Researcher: The target is a DUF1508 domain-containing protein from unclassified Acidobacteriota.

Target sequence, possibly a single domain: MAIHTWRRHHGHDLTANVIVLPAGSYEIAVSHEPSGAVQRGRKAFTRLEAAKAAADDLVRRSFGHTCSIESCGEWMIWSG

Starting nanobody, numbered sequentially along the chain: EVQLVESGGGLVQAGGSLRLSCVASGITFDDFGLAWYRQPPGNERDWVATILGKVIFYADSVKGRFTVSRDNAKNTLYLQMNSLEPEDTATYYCWDILYDIWGQGTLVTVSS

Modelled complex:
Amino acid sequence: MAIHTWRRHHGHDLTANVIVLPAGSYEIAVSHEPSGAVQRGRKAFTRLEAAKAAADDLVRRSFGHTCSIESCGEWMIWSG
Amino acid sequence: EVQLVESGGGLVQAGGSLRLSCVASGITFDDFGLAWYRQPPGNERDWVATILGKVIFYADSVKGRFTVSRDNAKNTLYLQMNSLEPEDTATYYCWDILYDIWGQGTLVTVSS
């Protein structure tokens, strides 16, 4: 159960996600908003900025070049 | 254990077609994203296409020429390559994104 998630919109309706876990760790995922499809990463992170970078990299590696910095949103925290 | 095995590569003339297969074991394709990459001789691996759920994404260089499909009953991902060009010459790899597992690759050579 994730309480907080950092999210950054990428092109092609993809969102990079950093899920904040209670033990001060982070998991990453990429979601495709229209379909609800989700690709998780397996690695947990202990630093938020490392998780953010890894989530952006997961989008890049999984979907190639999906956006430029000019077409992607900022990281925003989301409480669920 | 998760394994991916590519097949279907070979030598083809420019303008020709090939269909590559990637057979997976140890996973169900419905659960995780899968990608095709290619590595031209002497170059880094380049992203080609990804299927995630029902959504398929393509690199600009292959759009309209390559088609990804999936047969979940056979646990097989396909890459149909049409209108092949010499620049498509590469070893093609199937990649399981979650497990970070690559197949052995299958060589495609497109002659002019």
């Amino acid at each position: 159960m994730a309480i907080h998630t950092w999210r950054r919109h990428h092109g092609h309706d993809l969102t990079a996600n950093v899920i904040v876990l209670p033990a001060g760790s982070y998991e990453i995922a990429v979601s495709h908003e229209p379909s609800g499809a989700v690709q998780r990463g397996r690695k947990a992170f202990t630093r938020l900025e490392a998780a953010k970078a890894a989530a952006d990299d997961l989008v890049r590696r999984s979907f190639g070049h999906t956006c430029s910095i000019e077409s992607c949103g900022e990281w925003m925290i989301w409480s669920g | 254990e998760v394994q991916l095995v590519e097949s279907g590569g070979g030598l083809v003339q420019a303008g020709g077609s090939l269909r590559l297969s990637c057979v997976a074991s140890g996973i169900t394709f419905d659960d995780f994203g899968l990608a095709w990459y290619r590595q031209p001789p002497g170059n880094e691996r380049d992203w080609v296409a990804t299927i995630l759920g029902k959504v398929i994404f393509y690199a600009d260089s292959v759009k309209g020429r390559f088609t990804v499909s999936r047969d979940n009953a056979k646990n097989t991902l396909y890459l149909q390559m049409n209108s092949l060009e010499p620049e498509d010459t590469a070893t093609y790899y199937c990649w399981d994104i979650l497990y970070d597992i690559w197949g052995q690759g299958t060589l495609v050579t497109v002659s002019s």

Modeller: All structures and binding outcomes here come from computation, not measurement.

Researcher: What does the first trial, F57H in the binder's CDR2, do?

Modeller: It is computed to be strongly unfavorable. F57 rests against the target's L14, H32 and F63, whereas the histidine variant has no reliable docked position. A smaller, more polar ring probably suits this largely hydrophobic patch poorly.

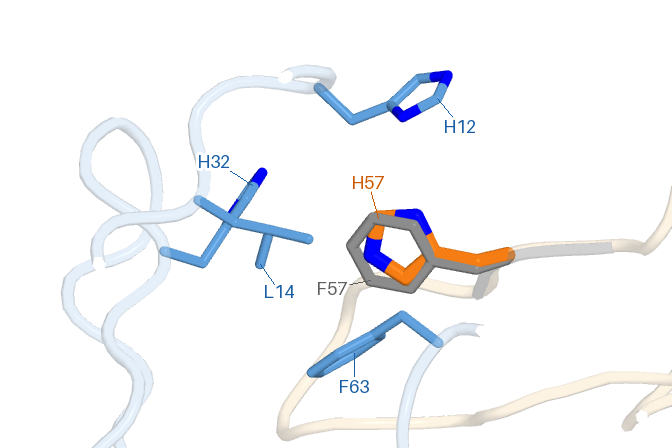
F57H overlaid on the earlier pose near target L14, H32 and F63, with the old side chain gray, the new one orange and target residues blue. The close-ups each come from a single predicted structure, whose polar contacts are dashed; only those that persist from model to model count as bonds in the text.

Researcher: What about Y99V, in CDR3?

Modeller: The swap is computed to be very unfavorable. Y99 lies against R42 in a target loop, and with valine the complex cannot be placed with confidence. A short, branched side chain may be unable to replace the broad face a ring offers arginine.

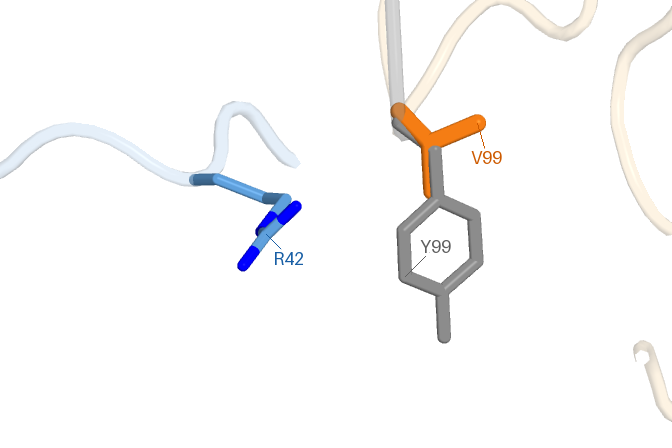
Y99V overlaid on the earlier pose, beside target R42.

Researcher: And L52E+L98F, across CDR2 and CDR3?

Modeller: Together they are computed to be highly unfavorable. L52 sits against the target's A37, V38, Q39 and F63, and L98 against its G41 and R42. The variant has no dependable pose. Burying glutamate in a mostly nonpolar site could be costly, though either swap might be responsible.

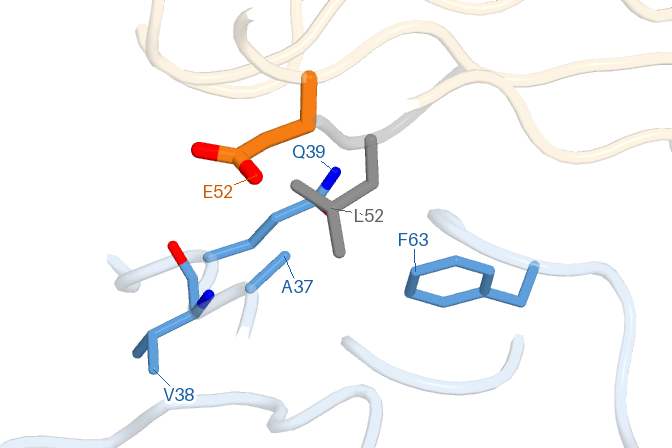
L52E among target A37, V38, Q39 and F63.

Researcher: How does L52Y+L98F compare with the running best?

Modeller: It too is computed to be strongly unfavorable, with no trustworthy pose. Tyrosine may be too bulky for the space leucine fills between the target's strand and F63. Both pairs contain L98F, however, so position 52 cannot yet take the blame.

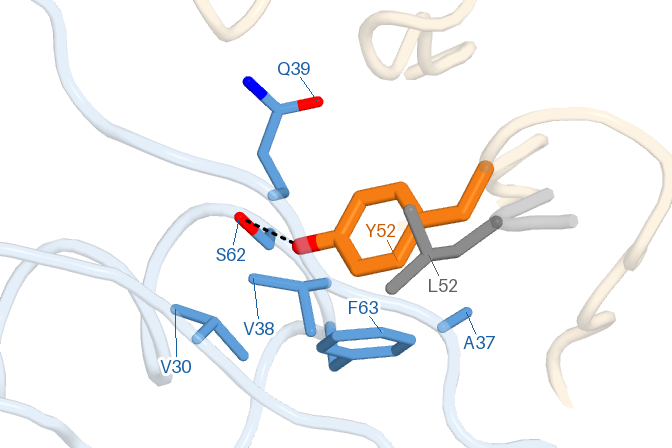
L52Y with target A37, V38, Q39, S62 and F63.

Researcher: What happens with Y99D?

Modeller: This is computed to be heavily unfavorable. Aspartate trades the ring's packing for a salt bridge to target R42. The binder's D31, F32 and L98 gain contacts, but L52 loses target V38, I97 loses Q39 and L98 loses R42. Charge pairing apparently cannot replace tyrosine's fit.

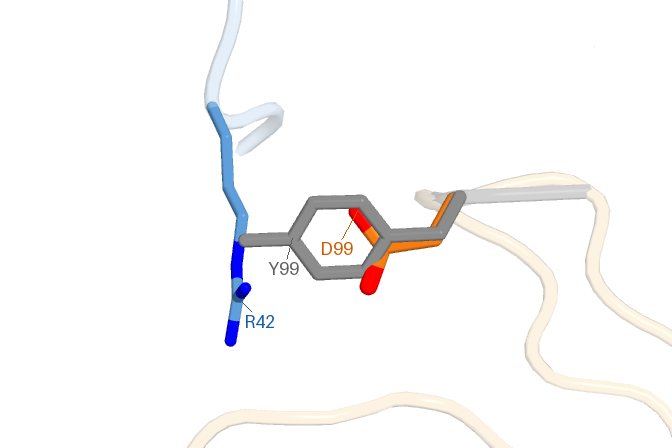
Y99D beside target R42, with the old binder overlaid on the new pose.

Researcher: What does F57I give?

Modeller: A result computed to be unfavorable. Isoleucine keeps the contact with target F63 but loses L14 and H32, while binder L98 loses target G41. Taken with histidine, this suggests the site wants both hydrophobicity and a large ring. The starting design remains the running best.

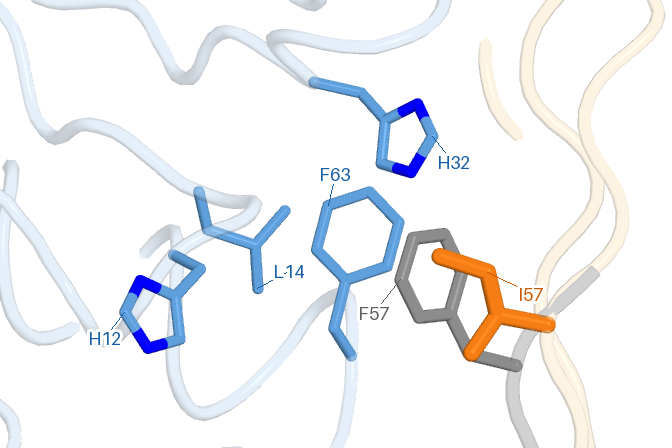
F57I near target L14, H32 and F63.

Researcher: And L98Y?

Modeller: This swap is computed to be favorable and enters the running best. Leucine covered the target's G41 and R42, and tyrosine extends that to R40. A flat ring plausibly lies well over glycine, which leaves the strand's backbone accessible. Elsewhere, binder W47 gains packing against target S62, and F57 loses L14.

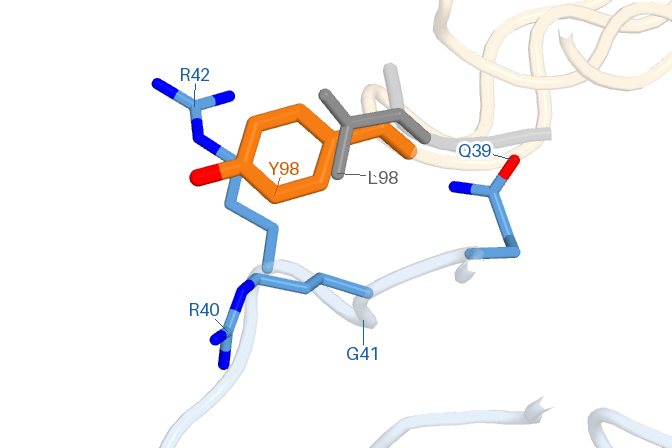
L98Y along target Q39, R40, G41 and R42.

Researcher: What about F32Y+I56T, in CDR1 and CDR2?

Modeller: The pair is computed to be favorable, and both swaps carry forward. Binder position 32 goes from grazing target Q39 to grazing Q39 and R40, while position 56 has no consistent target contact before or after. Such small differences do not explain the gain or show which swap supplies it.

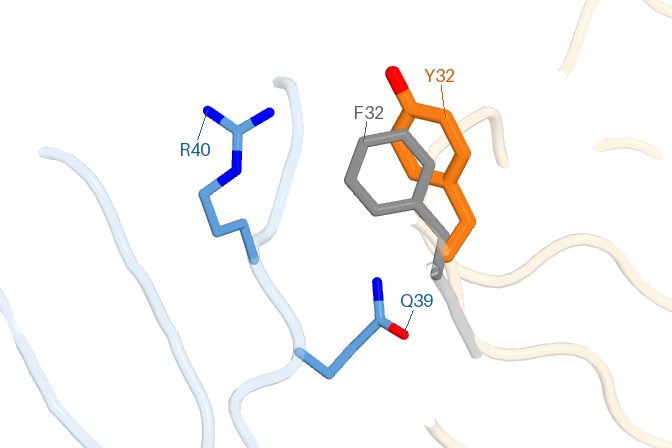
F32Y near target Q39 and R40.

Researcher: How does Y32S+G53D fare?

Modeller: It is also computed to be favorable and becomes the running best. Serine gives up the faint contact with target R40 but still brushes Q39. Aspartate at CDR2 position 53 just reaches target A37, where glycine made no lasting contact. These marginal contacts leave the improvement unexplained.

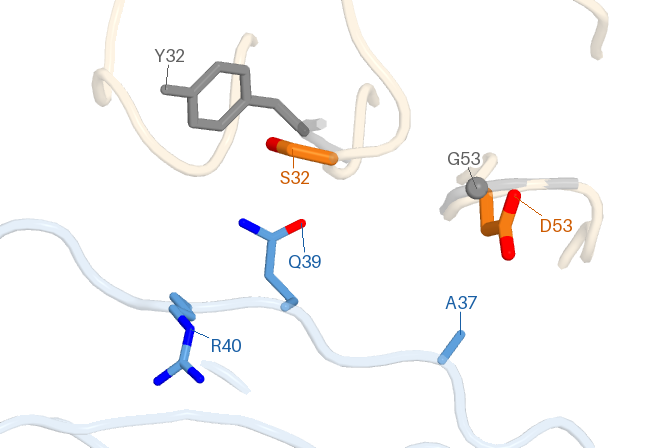
Y32S+G53D with target A37, Q39 and R40.

Researcher: What does W95Q do in CDR3?

Modeller: It is computed to be unfavorable. Tryptophan lies against R61 on the target's helix, which glutamine only skims. Binder I97 gains a backbone hydrogen bond to R61, but W47 loses its packing against target S62. The broad indole probably supports arginine better than a slim amide can.

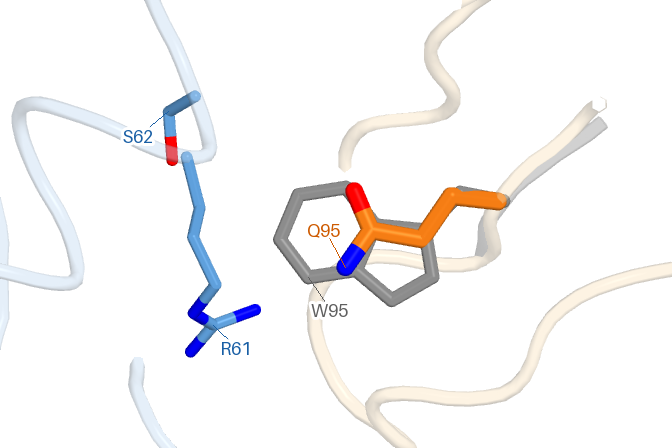
W95Q beside target R61 and S62.

Researcher: And I97L+Y99F, both in CDR3?

Modeller: They are computed to be strongly unfavorable. Leucine keeps isoleucine's contacts with target Q39 and S62 and adds R61, while phenylalanine still meets R42. The binder's Y37 and V55 also gain contacts, though W47 loses packing against S62. The altered branching or the missing hydroxyl could matter, but the contacts do not account for so large a drop.

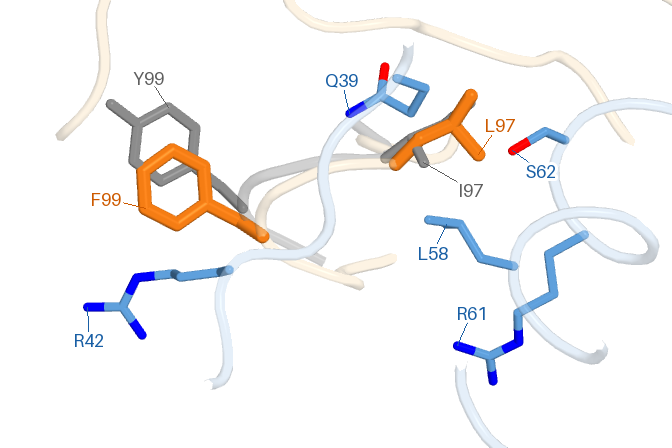
I97L+Y99F with target Q39, R42, R61 and S62.

Researcher: What comes of S32F+Y98N?

Modeller: That combination is computed to be very unfavorable. Binder F32 now leans on target R42, where serine only brushed Q39. Asparagine touches R42 and hydrogen-bonds to its backbone, but abandons R40 and G41. Losing the ring's coverage may be the cost, although restoring bulk at 32 could contribute.

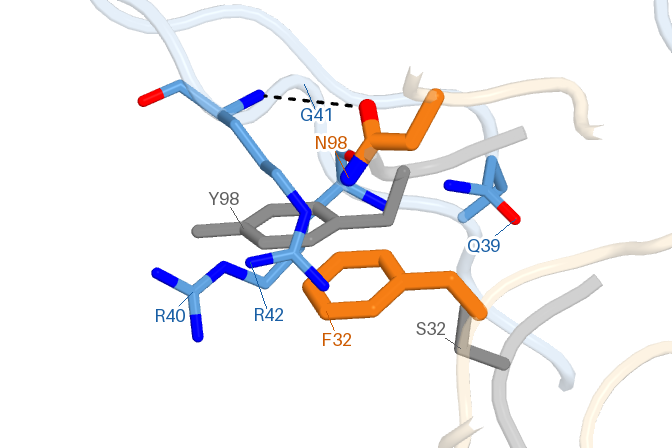
S32F+Y98N with target Q39, R40, G41 and R42.

Researcher: What about G33R+T50I, in CDR1 and CDR2?

Modeller: Both together are computed to be highly unfavorable. G33 makes a backbone hydrogen bond to target Q39, while T50 bonds to the backbone of target S62 and touches F63. No convincing pose emerges for the variant. Arginine could crowd the strand, and isoleucine lacks threonine's hydroxyl, so either might be at fault.

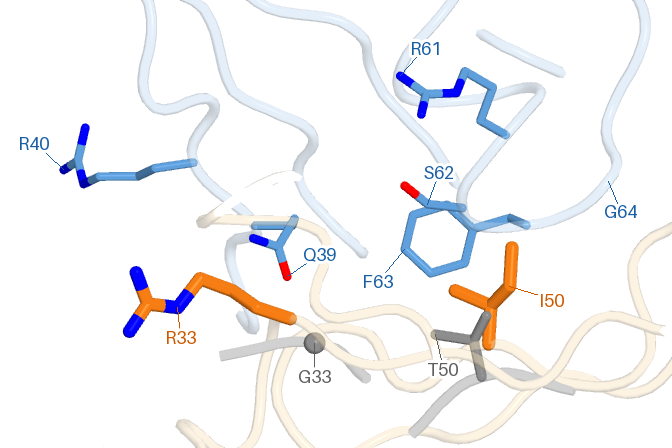
G33R+T50I overlaid on the earlier pose, near target Q39, S62 and F63.

Researcher: And D53G, restoring the original glycine?

Modeller: It is computed to be about neutral, so the running best keeps D53. Only the light touch on target A37 disappears. Since aspartate seems dispensable, the earlier gain from Y32S+G53D probably came from the serine.

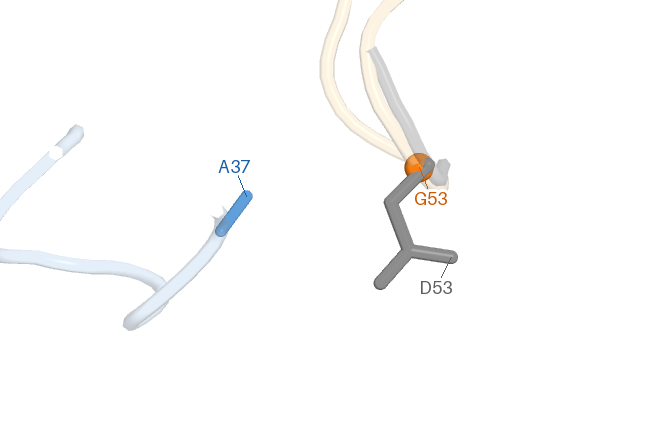
D53G near target A37.

Researcher: How does T50S+Y98F turn out?

Modeller: It is computed to make little difference and is not carried forward. Serine preserves the hydrogen bond to target S62 and the contact with F63, and phenylalanine still covers R40, G41 and R42. Binder V55 gains packing against target H32, and F57 regains L14. Unless the swaps offset each other, the hydroxyl at 50 and the ring at 98 seem sufficient. This also casts more suspicion on position 52 in the pairs containing L98F.

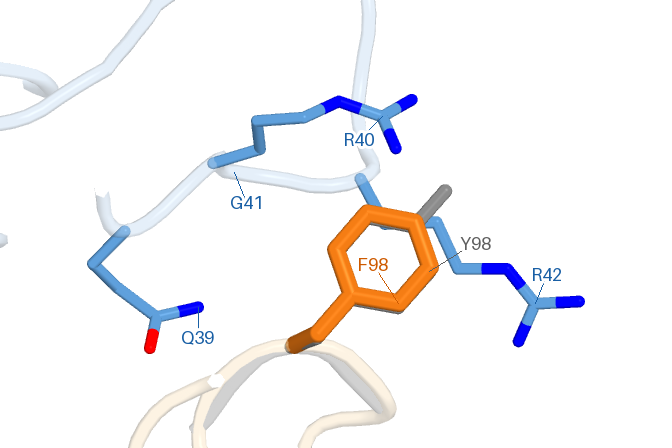
Y98F along target Q39, R40, G41 and R42.

Researcher: What does G33F+W95F do?

Modeller: It is computed to be severely unfavorable. F33 presses against target Q39 but loses glycine's backbone hydrogen bond, while F95 still meets R61. Binder I97 gains a backbone hydrogen bond to R61 and loses Q39, and W47 loses both its bond and its packing with target S62. Bulk at 33 may push the binder out of place, though the smaller ring at 95 could share the blame.

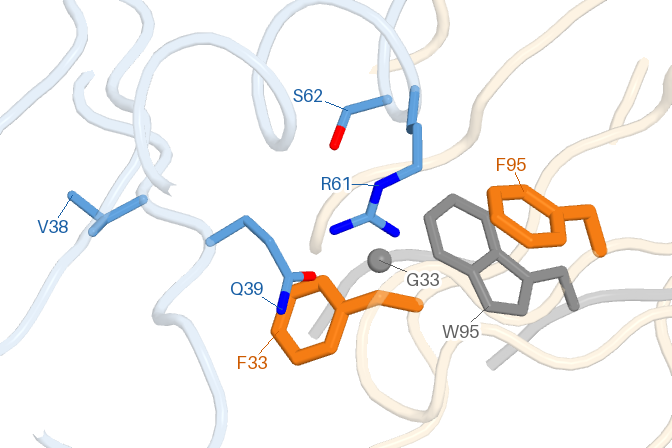
G33F+W95F with target Q39, R61 and S62.

Researcher: And Y98T+D100N, in CDR3?

Modeller: The outcome is computed to be strongly unfavorable. The swaps remove the ring over target R40, G41 and R42, along with the charge behind D100's salt bridge to target R61. The variant's placement is uncertain, and the two losses cannot be separated.

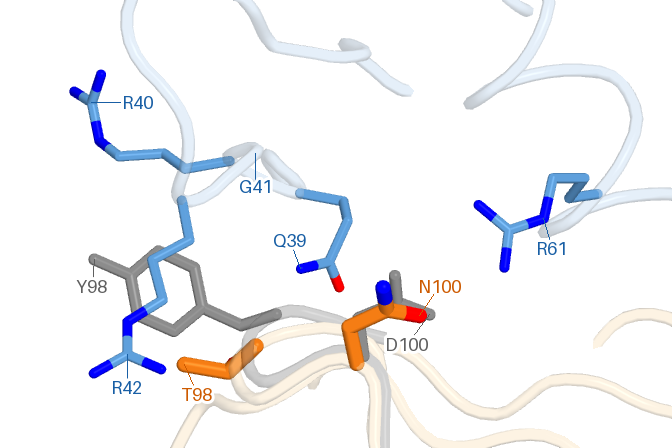
Y98T+D100N overlaid on the earlier pose, near target R40, G41, R42 and R61.

Researcher: What about I97Y?

Modeller: On its own, it is computed to be very unfavorable. Tyrosine keeps target Q39 and S62 and reaches L58, and binder W95 gains S62. Yet W47 loses packing against S62, L52 loses target V38 and Y98 loses R40. A large ring between the target's strand and helix probably unseats neighboring contacts.

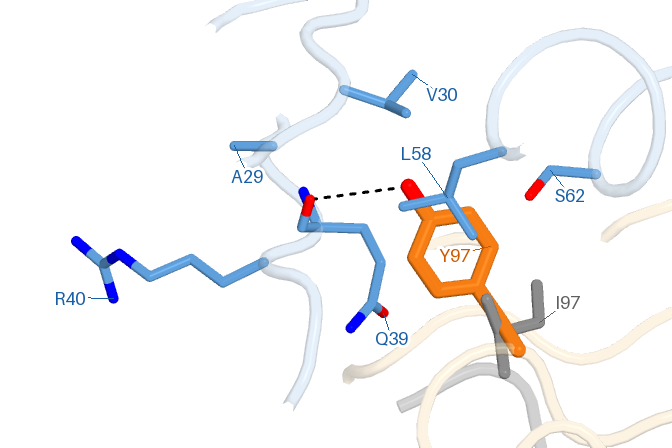
I97Y among target Q39, R40, L58 and S62.

Researcher: How does S32H+V55A fare?

Modeller: It is computed to be heavily unfavorable. The binder's new histidine grazes target Q39 as serine did, and alanine in CDR2 grazes the target's H32 and S35 as valine did. Binder W47 loses packing against target S62, but the contacts otherwise offer little explanation, and neither swap is isolated.

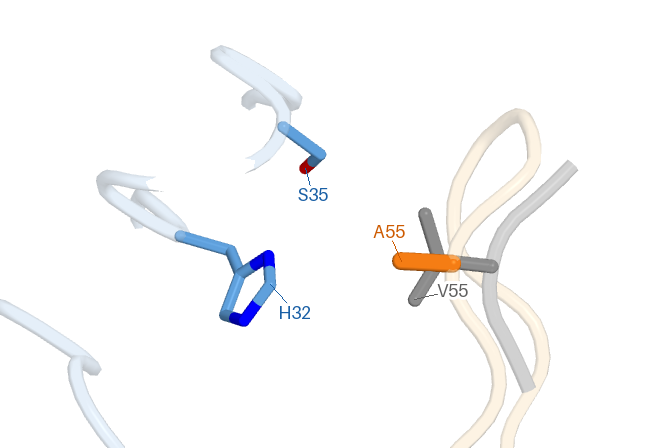
V55A near target H32 and S35.

Researcher: Which design is best overall?

Modeller: The one reached with Y32S+G53D, which differs from the start by F32S+G53D+I56T+L98Y. It is computed to be far more favorable than the starting nanobody, with a confidently predicted interface.

Its sequence is: EVQLVESGGGLVQAGGSLRLSCVASGITFDDSGLAWYRQPPGNERDWVATILDKVTFYADSVKGRFTVSRDNAKNTLYLQMNSLEPEDTATYYCWDIYYDIWGQGTLVTVSS

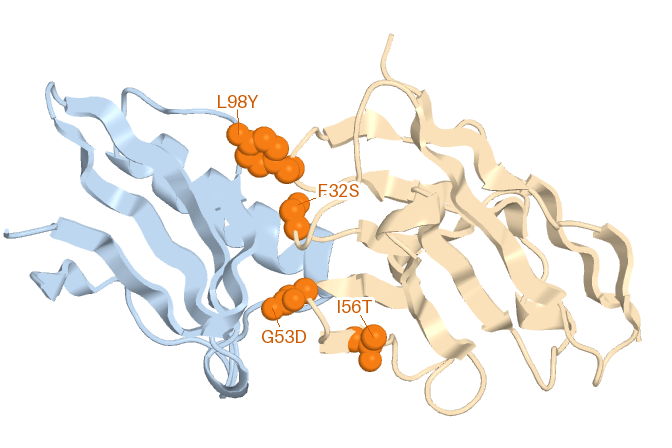
The whole final complex, with the target pale blue, the binder pale orange and side chains that differ from the start as orange spheres.

Researcher: What does this target want from a binder?

Modeller: The predictions favor aromatic rings against its arginines and its hydrophobic patch. That means a ring at binder 98 over target R40, G41 and R42, tyrosine at 99 against R42, tryptophan at 95 against R61, and phenylalanine at 57 against H32 and F63. They also favor keeping the medium-sized aliphatics L52 and I97 between the target's strand and helix.

The modelled polar anchors are binder G33's backbone bond to target Q39, D100's salt bridge to R61, and bonds from framework Y37 to the R61 backbone and from framework W47 and CDR2 T50 to the S62 backbone. Serine appears to suit binder position 32, while 53 accepts glycine or aspartate.

The predictions argue against trading those rings for small or polar side chains, even for a new salt bridge, and against enlarging 97. Bulk at 33 and charge or bulk at 52 also look risky, although those swaps appear only in pairs.